# Refining a minibinder against a DUF559 protein

A phenylalanine sits among the alanines of one of the target's helices, offering a broad, oily ring for a binder to cover. The target is a DUF559 domain-containing protein from a Gemmatimonadota bacterium, and the sequence shown may be just one domain of it.

Target sequence: MPSCHATFRSLRRGSGLERRGPTQEFRAMDPLRHPTSAQRFAIARQLRRATTPAERHAWSLLRNRGVLGLKFRRQHVLHGFIVDFYCAGERLIVELEGDAHDGSDRQAYDAARAAFLKAAGYRVVRIRNRDVARERLAALLREALRRPPPVDCL

Starting binder: QTLEEKIEEALEEVEKILDPKDPDIQFFMFKLEGKTFFLFLNRKGNTYKGALFEKDPNGEPVKVLTLEIQ

Backbone model:
Amino acid sequence: MPSCHATFRSLRRGSGLERRGPTQEFRAMDPLRHPTSAQRFAIARQLRRATTPAERHAWSLLRNRGVLGLKFRRQHVLHGFIVDFYCAGERLIVELEGDAHDGSDRQAYDAARAAFLKAAGYRVVRIRNRDVARERLAALLREALRRPPPVDCL
Amino acid sequence: QTLEEKIEEALEEVEKILDPKDPDIQFFMFKLEGKTFFLFLNRKGNTYKGALFEKDPNGEPVKVLTLEIQ
């Protein structure tokens, strides 16, 4: 089980570290996955720039404390991410997921993103666009609230 | 060479390509010895703070370490 006592490492930029010997098997740095403003993952789109029908539907249910009396904000920025919906009082994030077919990299990114936000102390609820409904949201949110938010380990 | 040393070298390569002009969280994915790693770095002033995760056999990310790059 991961814990708040995870190993800490501090690296200084320009610390005098010299280039080490021969090149290692560092093959995962695909230019398509390098996070520059010009080279972002196609599947890691920032949602603030557009809303989808599913986002509008979910908002119609969540707005005005419409589900469990929780106050949500749309497209809120947390730790550099734009999250779909955020309830500050419960440290609770709701994310809509589409039905992606070439999802190996997208699924990996989504899982890692959720893991990072949980490590930062947020409850994360993920729901497929096709599953958005008041009863389903209420059930998912109720389940997420049964436990305290994760401990902030960042 | 150990996996830990390969991870250190991977982190050094990431440091060389960090984009200080990018205001968003930076994400890297890399493979070492058949294992998949995820790295998120959030800029905080003149430093980056983040975490390294390893993908377990079930596809779930497990935190390997917390790190800071100055």

All structures and binding outcomes here are computed, not measured.

That phenylalanine is target F116. The 70-residue binder, a helix and four strands, starts out meeting it with I25, F40 and F53, while the binder's helix touches target R9, L11 and F26. Each variant mutates the binder and is built from the best design so far.

## 1. D24L

D24L versus the starting design: a large predicted advantage to the variant. In this binder loop, aspartate formed a salt bridge with target R40. Leucine gives that up and settles against target G80 and I82. As the binder repositions, its I25 gains a backbone hydrogen bond with target G80, its A51 reaches target F116 and its T66 reaches target F8, although its E13 leaves target F26.

An exposed salt bridge competes with water, so a nonpolar fit that brings backbones together is plausibly worth more. D24L is carried forward.

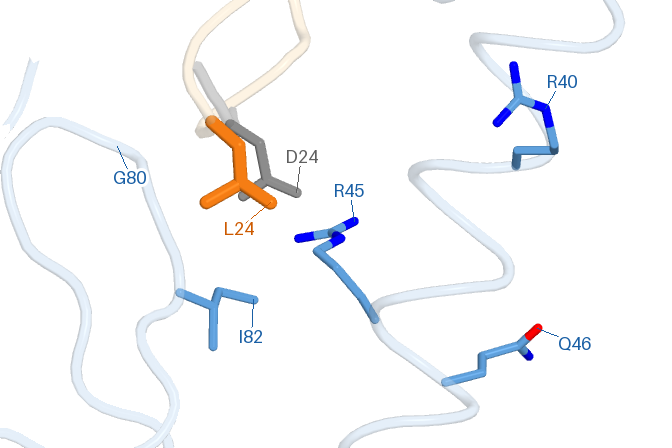
D24L near target R40, G80 and I82, with the old side chain in gray, the new one in orange and target residues in blue. In every panel, a dashed line is a polar contact in that particular model; the text goes by what most predictions agree on, which may be fewer bonds.

## 2. E9A and F27M

In predicted binding, E9A with F27M is a step backward from the best design so far. Binder position 9, in the helix, has no stable target contact with either residue. On the first strand, M27 keeps the phenylalanine's contact with target Y109, adds A44 and Q46, and makes a backbone hydrogen bond with A44. However, the binder moves and its E8 loses a salt bridge to target R9. New contacts need not add up to a better interface, and either mutation could be responsible.

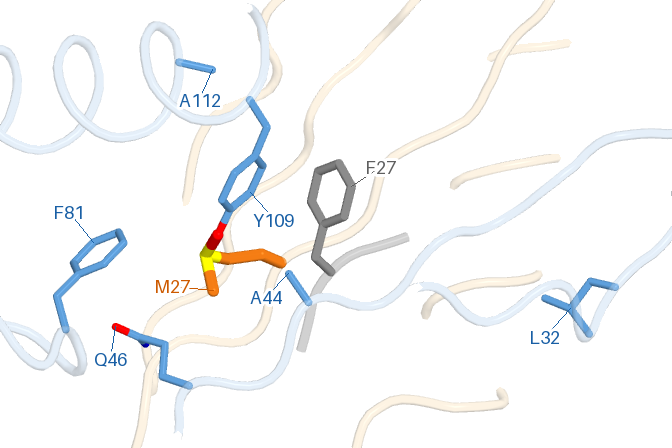
F27M with target A44, Q46 and Y109.

## 3. F40D

The modelled interaction of the F40D variant loses a great deal of strength against the best design so far. F40, on the binder's second strand, lay among target F81, Y109, A112, R113 and F116. With aspartate there, the binder cannot be placed reliably, so its contacts are uncertain. The likely problem is that a small, charged group leaves the ring's space empty and is costly to strip of water, even with an arginine nearby.

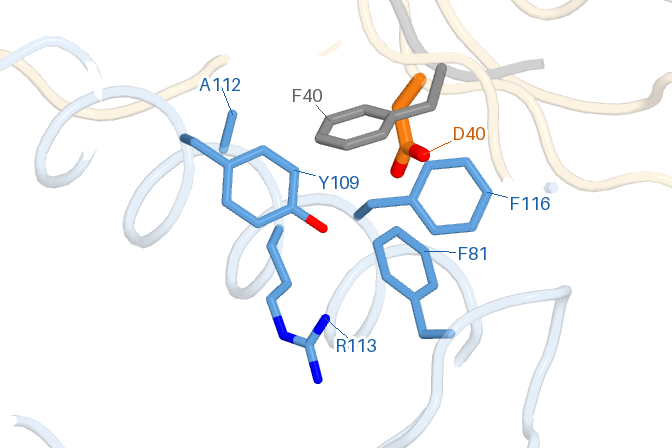
F40D, with the variant laid onto the earlier design's pose, among target F81, Y109, A112, R113 and F116.

## 4. P61L and L65R

P61L with L65R versus the best design so far: the predicted advantage goes to the existing design. Both lie on the binder's fourth strand. L61 touches the same target alanines as proline did, A111, A112 and A115. R65 gives up leucine's contact with target T7 and puts a positive charge near target R9. In the altered placement, binder F27 gains target A112 and binder T66 loses target F8. Charge repulsion is a reasonable suspect, though it is not tested alone.

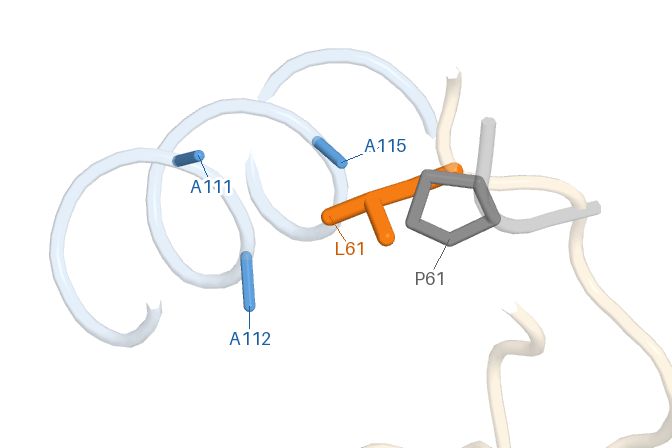
P61L beside target A111, A112 and A115.

## 5. F28Y and E68G

For binding, F28Y with E68G is computed to be a setback from the best design so far. On the binder's first strand, Y28 finds target I43, where phenylalanine had no lasting partner. On the fourth, E68 had rested against target F8 and made a backbone hydrogen bond with R9. Glycine keeps neither, and binder L65 loses target T7 as the complex rearranges. Glycine's flexibility may loosen the pairing of binder and target strands, but F28Y could also contribute.

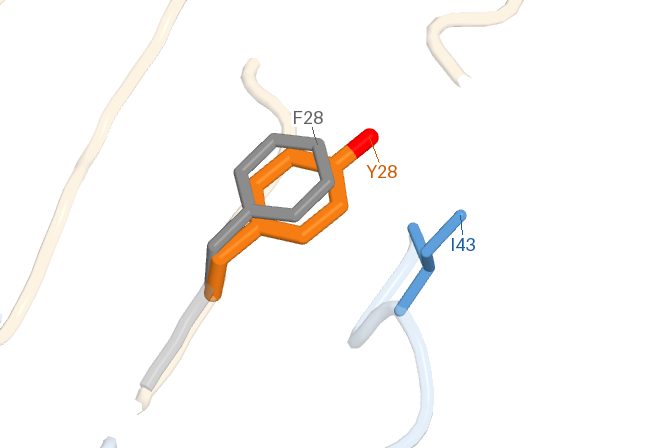
F28Y near target I43, with the old binder laid onto the new pose.

## 6. F27Y and P61I

The interaction made by the F27Y and P61I variant is predicted to gain strength over the best design so far. The binder adjusts its position, and Y27 keeps target Y109 while adding I43. I61 covers target A111, A112 and A115, as proline did.

Tyrosine preserves the aromatic ring, while isoleucine favors strands and offers a compact nonpolar surface to the alanines. Either could explain the gain, and both are carried forward.

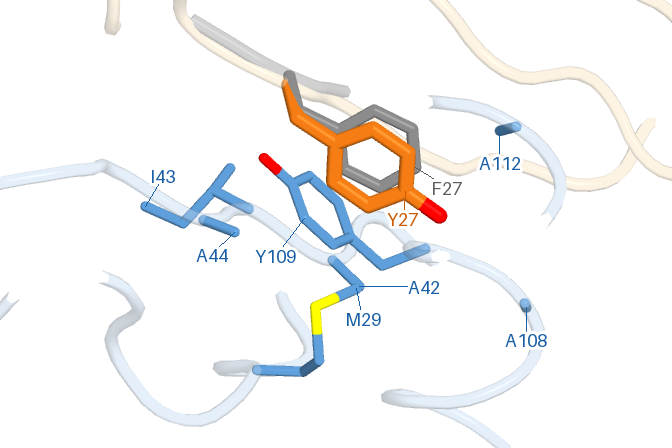
F27Y with target I43 and Y109.

## 7. E9K and Q26H

E9K with Q26H versus the best design so far: the computed advantage stays with the existing design. Neither binder position, in the helix and first strand respectively, holds a target contact before or after. Yet the binder shifts, its L11 parts from target L11, and its E68 loses a backbone hydrogen bond to that same target residue. The effect appears indirect, and the contacts do not reveal which mutation causes it.

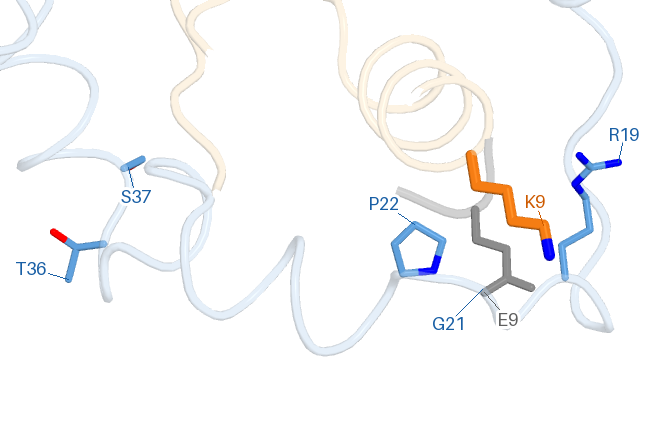
E9K with nearby target residues, including R19, G21 and P22.

## 8. F30Y

In terms of predicted binding, F30Y is a long step backward from the best design so far. By now, F30 on the binder's first strand has no consistent target contact. Tyrosine touches target R33, and the binder sits differently. The contacts do not explain so large a loss from one added hydroxyl, a reminder that a conservative mutation can still matter.

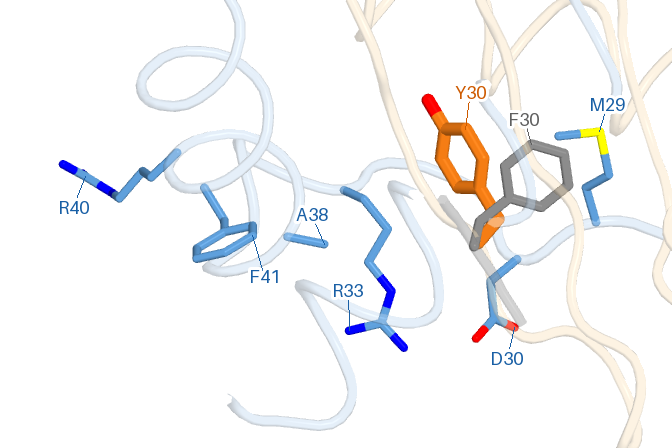
F30Y with target M29, D30, R33 and F41.

## 9. I61M

The I61M variant's interaction is expected to lose strength against the best design so far. Methionine reaches the same target A111, A112 and A115, but the binder moves and its F53 loses target A119. Alanines make a shallow surface, which a long, flexible side chain may fit less snugly than isoleucine does. Having the same neighbors does not guarantee the same fit.

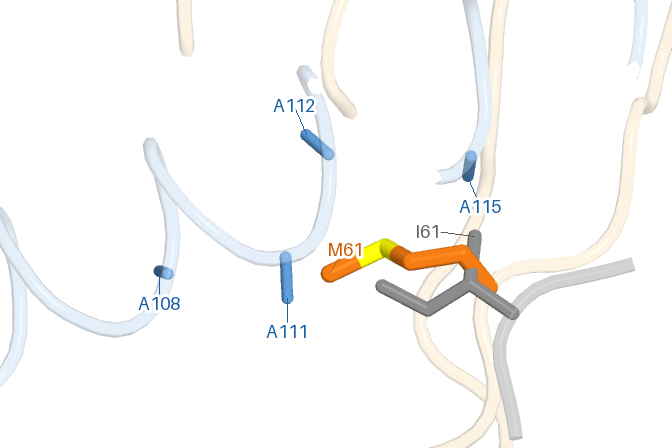
I61M against target A111, A112 and A115.

## 10. E13M and L24I

E13M with L24I versus the best design so far: a large predicted advantage to the existing design. Binder helix position 13 trades target H34 for F26. In the loop, I24 fails to keep leucine's contacts with target G80 and I82, and the displaced binder loses the backbone hydrogen bond from its I25 to target G80. Isoleucine branches closer to the backbone than leucine and may fit poorly here, although E13M could share the blame.

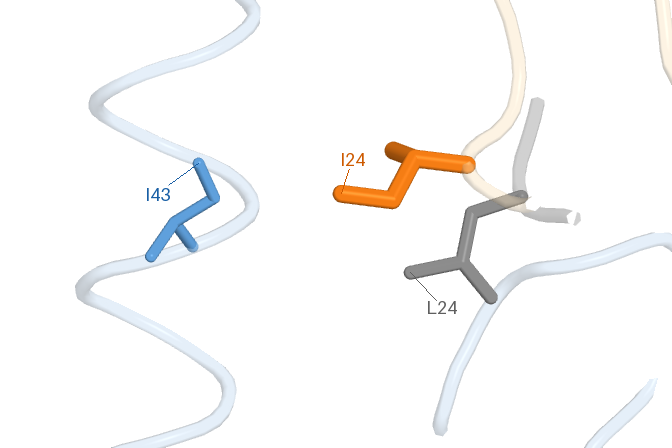
L24I with target I43, the old binder laid onto the new pose.

## 11. D19K and Q70V

In modelled binding, D19K with Q70V is a major retreat from the best design so far. Binder loop position 19 stays clear of the target with either charge. At the binder's C-terminus, valine loses glutamine's contact with target R12, keeps the backbone hydrogen bond with R13 and adds one with L11.

Elsewhere, the repositioned binder's N42 meets target H79, but its L24 loses target I82 and its I25 loses the bond to target G80. Disturbing that loop may outweigh the local gain, whichever mutation causes it.

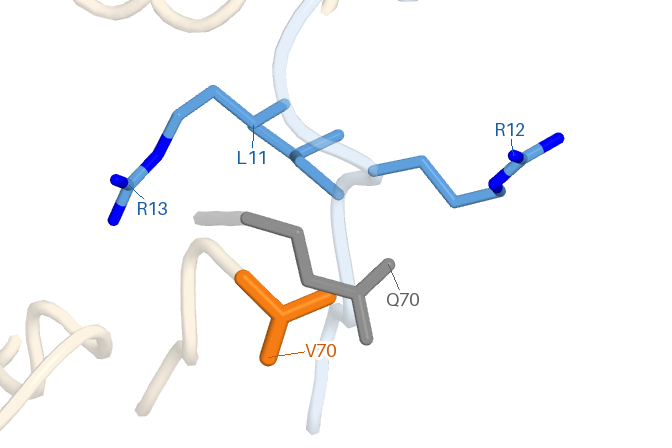
Q70V alongside target L11, R12 and R13.

## 12. E15K and F40L

The predicted interaction of the E15K and F40L variant weakens sharply against the best design so far. Binder helix residue E15 only grazed target R12 through S15 and L17, and lysine makes no lasting contact. L40 retains target F81, A112 and F116 but loses R113.

The binder resettles, its L11 swapping target L11 for F8 and its N42 gaining target H79. Binder F53 loses target A119, and binder E68 loses its backbone bond to target L11. Leucine may underfill the ring's space, and lysine may be unwelcome near arginines. This variant cannot separate the two.

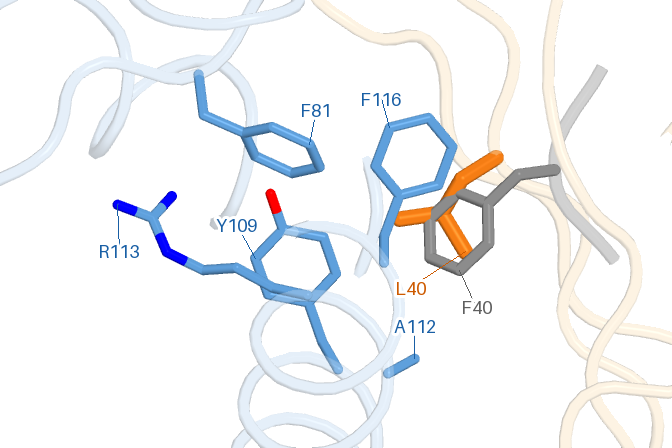
F40L among target F81, A112, R113 and F116.

## 13. K63L and T66R

K63L with T66R versus the best design so far: a predicted advantage to the variant. Both lie on the binder's fourth strand. K63 touched target C153 and hydrogen-bonded to its backbone, whereas leucine nestles against target A6 and L154. R66 keeps threonine's contact with target L154, adds F8, and hydrogen-bonds to the backbone of A6. Its own backbone pairs with target T7 and R9.

The pair appears to extend the strand pairing and cover it with nonpolar atoms, including arginine's long stem. Neither earns the credit alone, and both are carried forward.

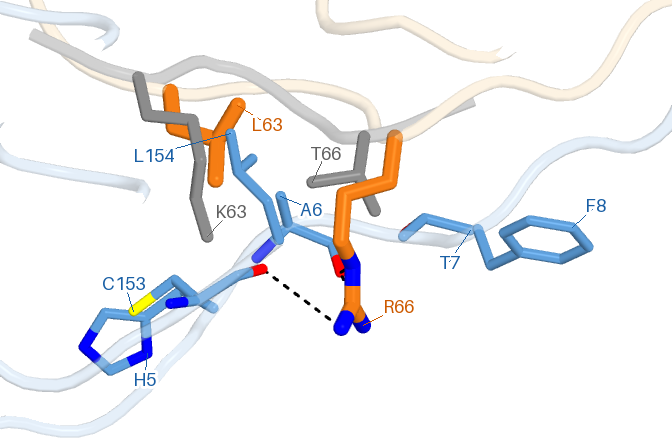
T66R and K63L with target A6, T7, F8, C153 and L154.

## 14. L24V

In computed binding, L24V is a step down from the best design so far. Valine loses the binder loop's hold on target G80 and I82, and binder I25 again loses its backbone bond to target G80. With the accompanying movement, binder E4 loses a salt bridge to target R9 and binder I61 leaves target A112. This single mutation echoes the L24I variant, suggesting that the position needs leucine's reach and shape as well as its hydrophobicity.

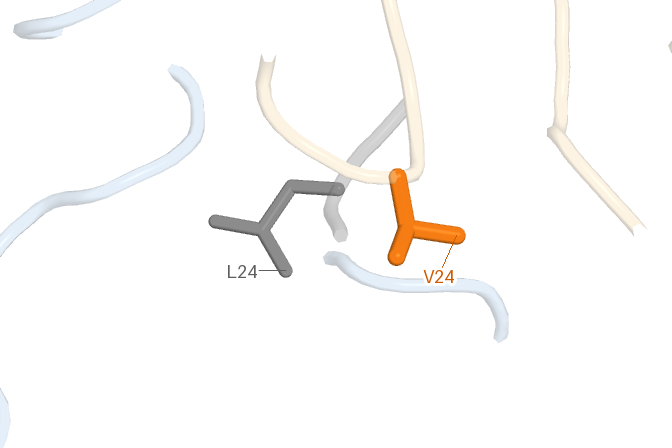
L24V, with the old binder laid onto the new pose and no target residue close enough to be drawn.

## 15. V14I and F53I

The V14I and F53I variant's interaction is predicted to lose much of its strength against the best design so far. Binder helix position 14 has no stable target contact in either form. On the third strand, I53 retains target A115 and F116 but misses A119, which phenylalanine reached.

The binder moves, its F40 exchanging target R113 for Y109 and its N42 gaining target H79. Binder E4 loses its bridge to target R9, and binder E15 loses a hydrogen bond to the target's G14 backbone. A broad ring probably spans this helix better, though V14I may also matter.

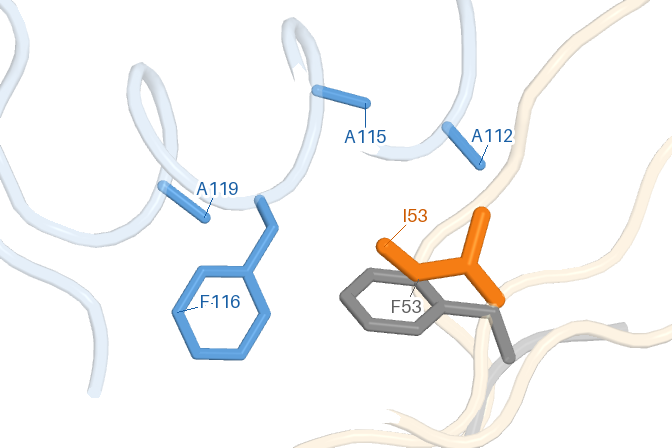
F53I with target A115, F116 and A119.

## 16. K31N

K31N versus the best design so far: a predicted tie. Neither lysine nor asparagine at this position on the binder's first strand engages the target consistently. The salt bridge between binder E4 and target R9 disappears without an evident penalty, suggesting that it contributes little. K31N is not carried forward.

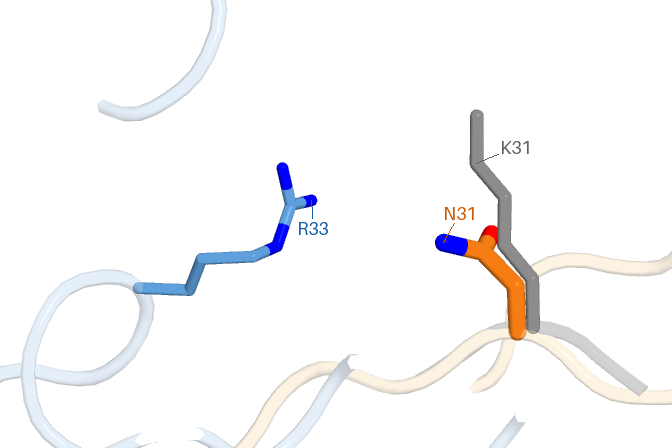
K31N near target R33.

## 17. E68K

For predicted binding, E68K is neither a gain nor a loss relative to the best design so far. Like glutamate, lysine lies against target F8 and keeps the backbone hydrogen bonds with target R9 and L11, while binder E4 again loses its bridge to R9. Since reversing the charge is tolerated and the glycine variant lost these kinds of contact, position 68 seems to work through its backbone and side-chain stem. The binder keeps E68.

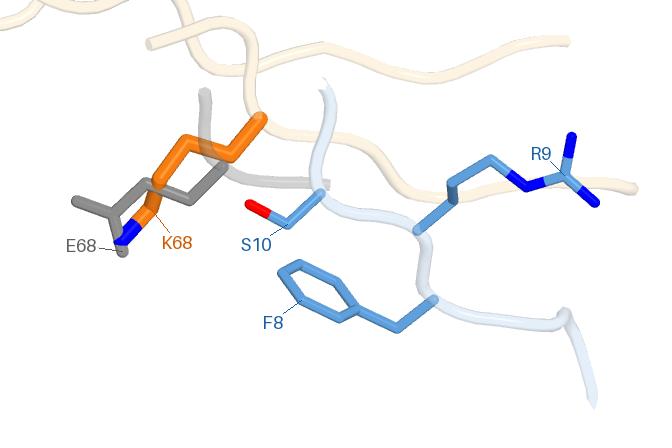
E68K beside target F8, R9 and S10.

## 18. A10M and E15Q

The modelled interaction of the A10M and E15Q variant keeps the strength of the best design so far. In the binder's helix, M10 reaches target F41, where alanine had no steady partner. Q15 preserves the hydrogen bond to the target's G14 backbone but loses contact with R13. Binder Y48 picks up target R13, while binder R66 loses its bond to the target's A6 backbone. These exchanges may cancel, and neither mutation is kept.

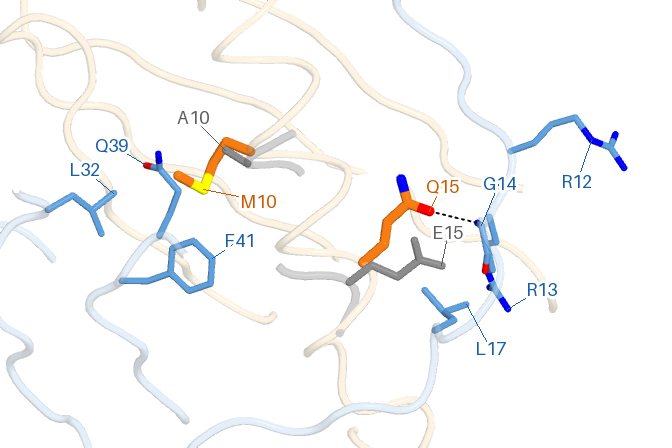
E15Q and A10M with target R13, G14 and F41.

## 19. Y27H and I61T

Y27H with I61T versus the best design so far: the predicted advantage belongs to the existing design. H27 still touches target Y109, while T61 keeps target A112 and A115 but loses A111. As the binder shifts, its E12 gains target L17, and its E15 and R66 lose their hydrogen bonds to the backbones of target G14 and A6. Both replacements are smaller and more polar, so either may cover its nonpolar patch less well.

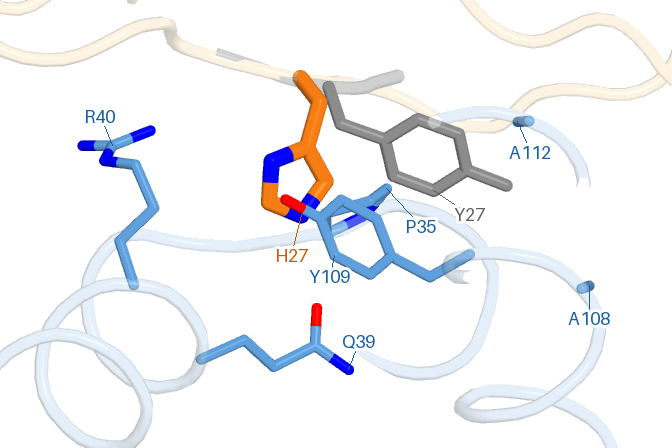
Y27H with target A108, Y109 and A112.

## What this target wants from a binder

The best design overall is variant 13, which carries D24L, F27Y, P61I, K63L and T66R. Its predicted binding is far better than that of the starting design, and its interface is modelled with confidence.

Final binder: QTLEEKIEEALEEVEKILDPKDPLIQYFMFKLEGKTFFLFLNRKGNTYKGALFEKDPNGEIVLVLRLEIQ

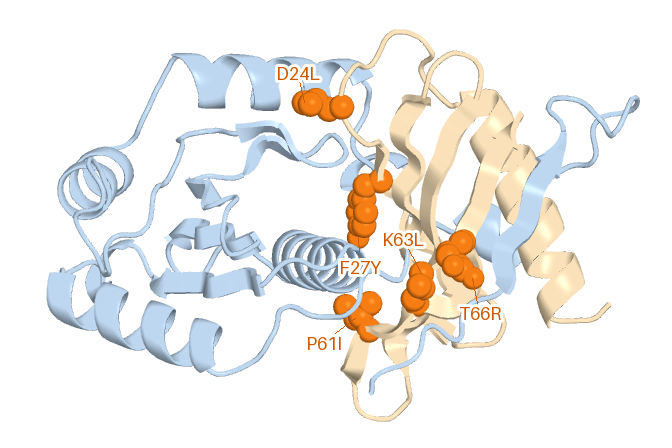
The whole final complex, with the target in pale blue, the binder in pale orange and the side chains that differ from the start as orange spheres.

The predictions favor nonpolar coverage of the target helix around F116. That means phenylalanine at binder position 40 and probably 53, with isoleucine at 61 over the alanines, in preference to methionine. Tyrosine at binder position 27 suits target Y109, though its benefit is never isolated.

In the binder loop, they favor leucine at 24 against target G80 and I82, with the backbone of binder I25 bonded to G80. This is the clearest gain from a single mutation.

Along the target strand from T7 toward R13, they favor backbone pairing through binder positions 66, 68 and 70. Leucine at 63 and arginine at 66 work well as a pair around target A6, F8 and L154, while binder position 68 accepts either charge.

The predictions argue against aspartate at binder position 40, tyrosine at 30, and valine or probably isoleucine at 24. With less certainty, because they come from paired mutations, they also discourage smaller side chains at 40 and 53, glycine at 68, and a positive charge at 65 beside target R9.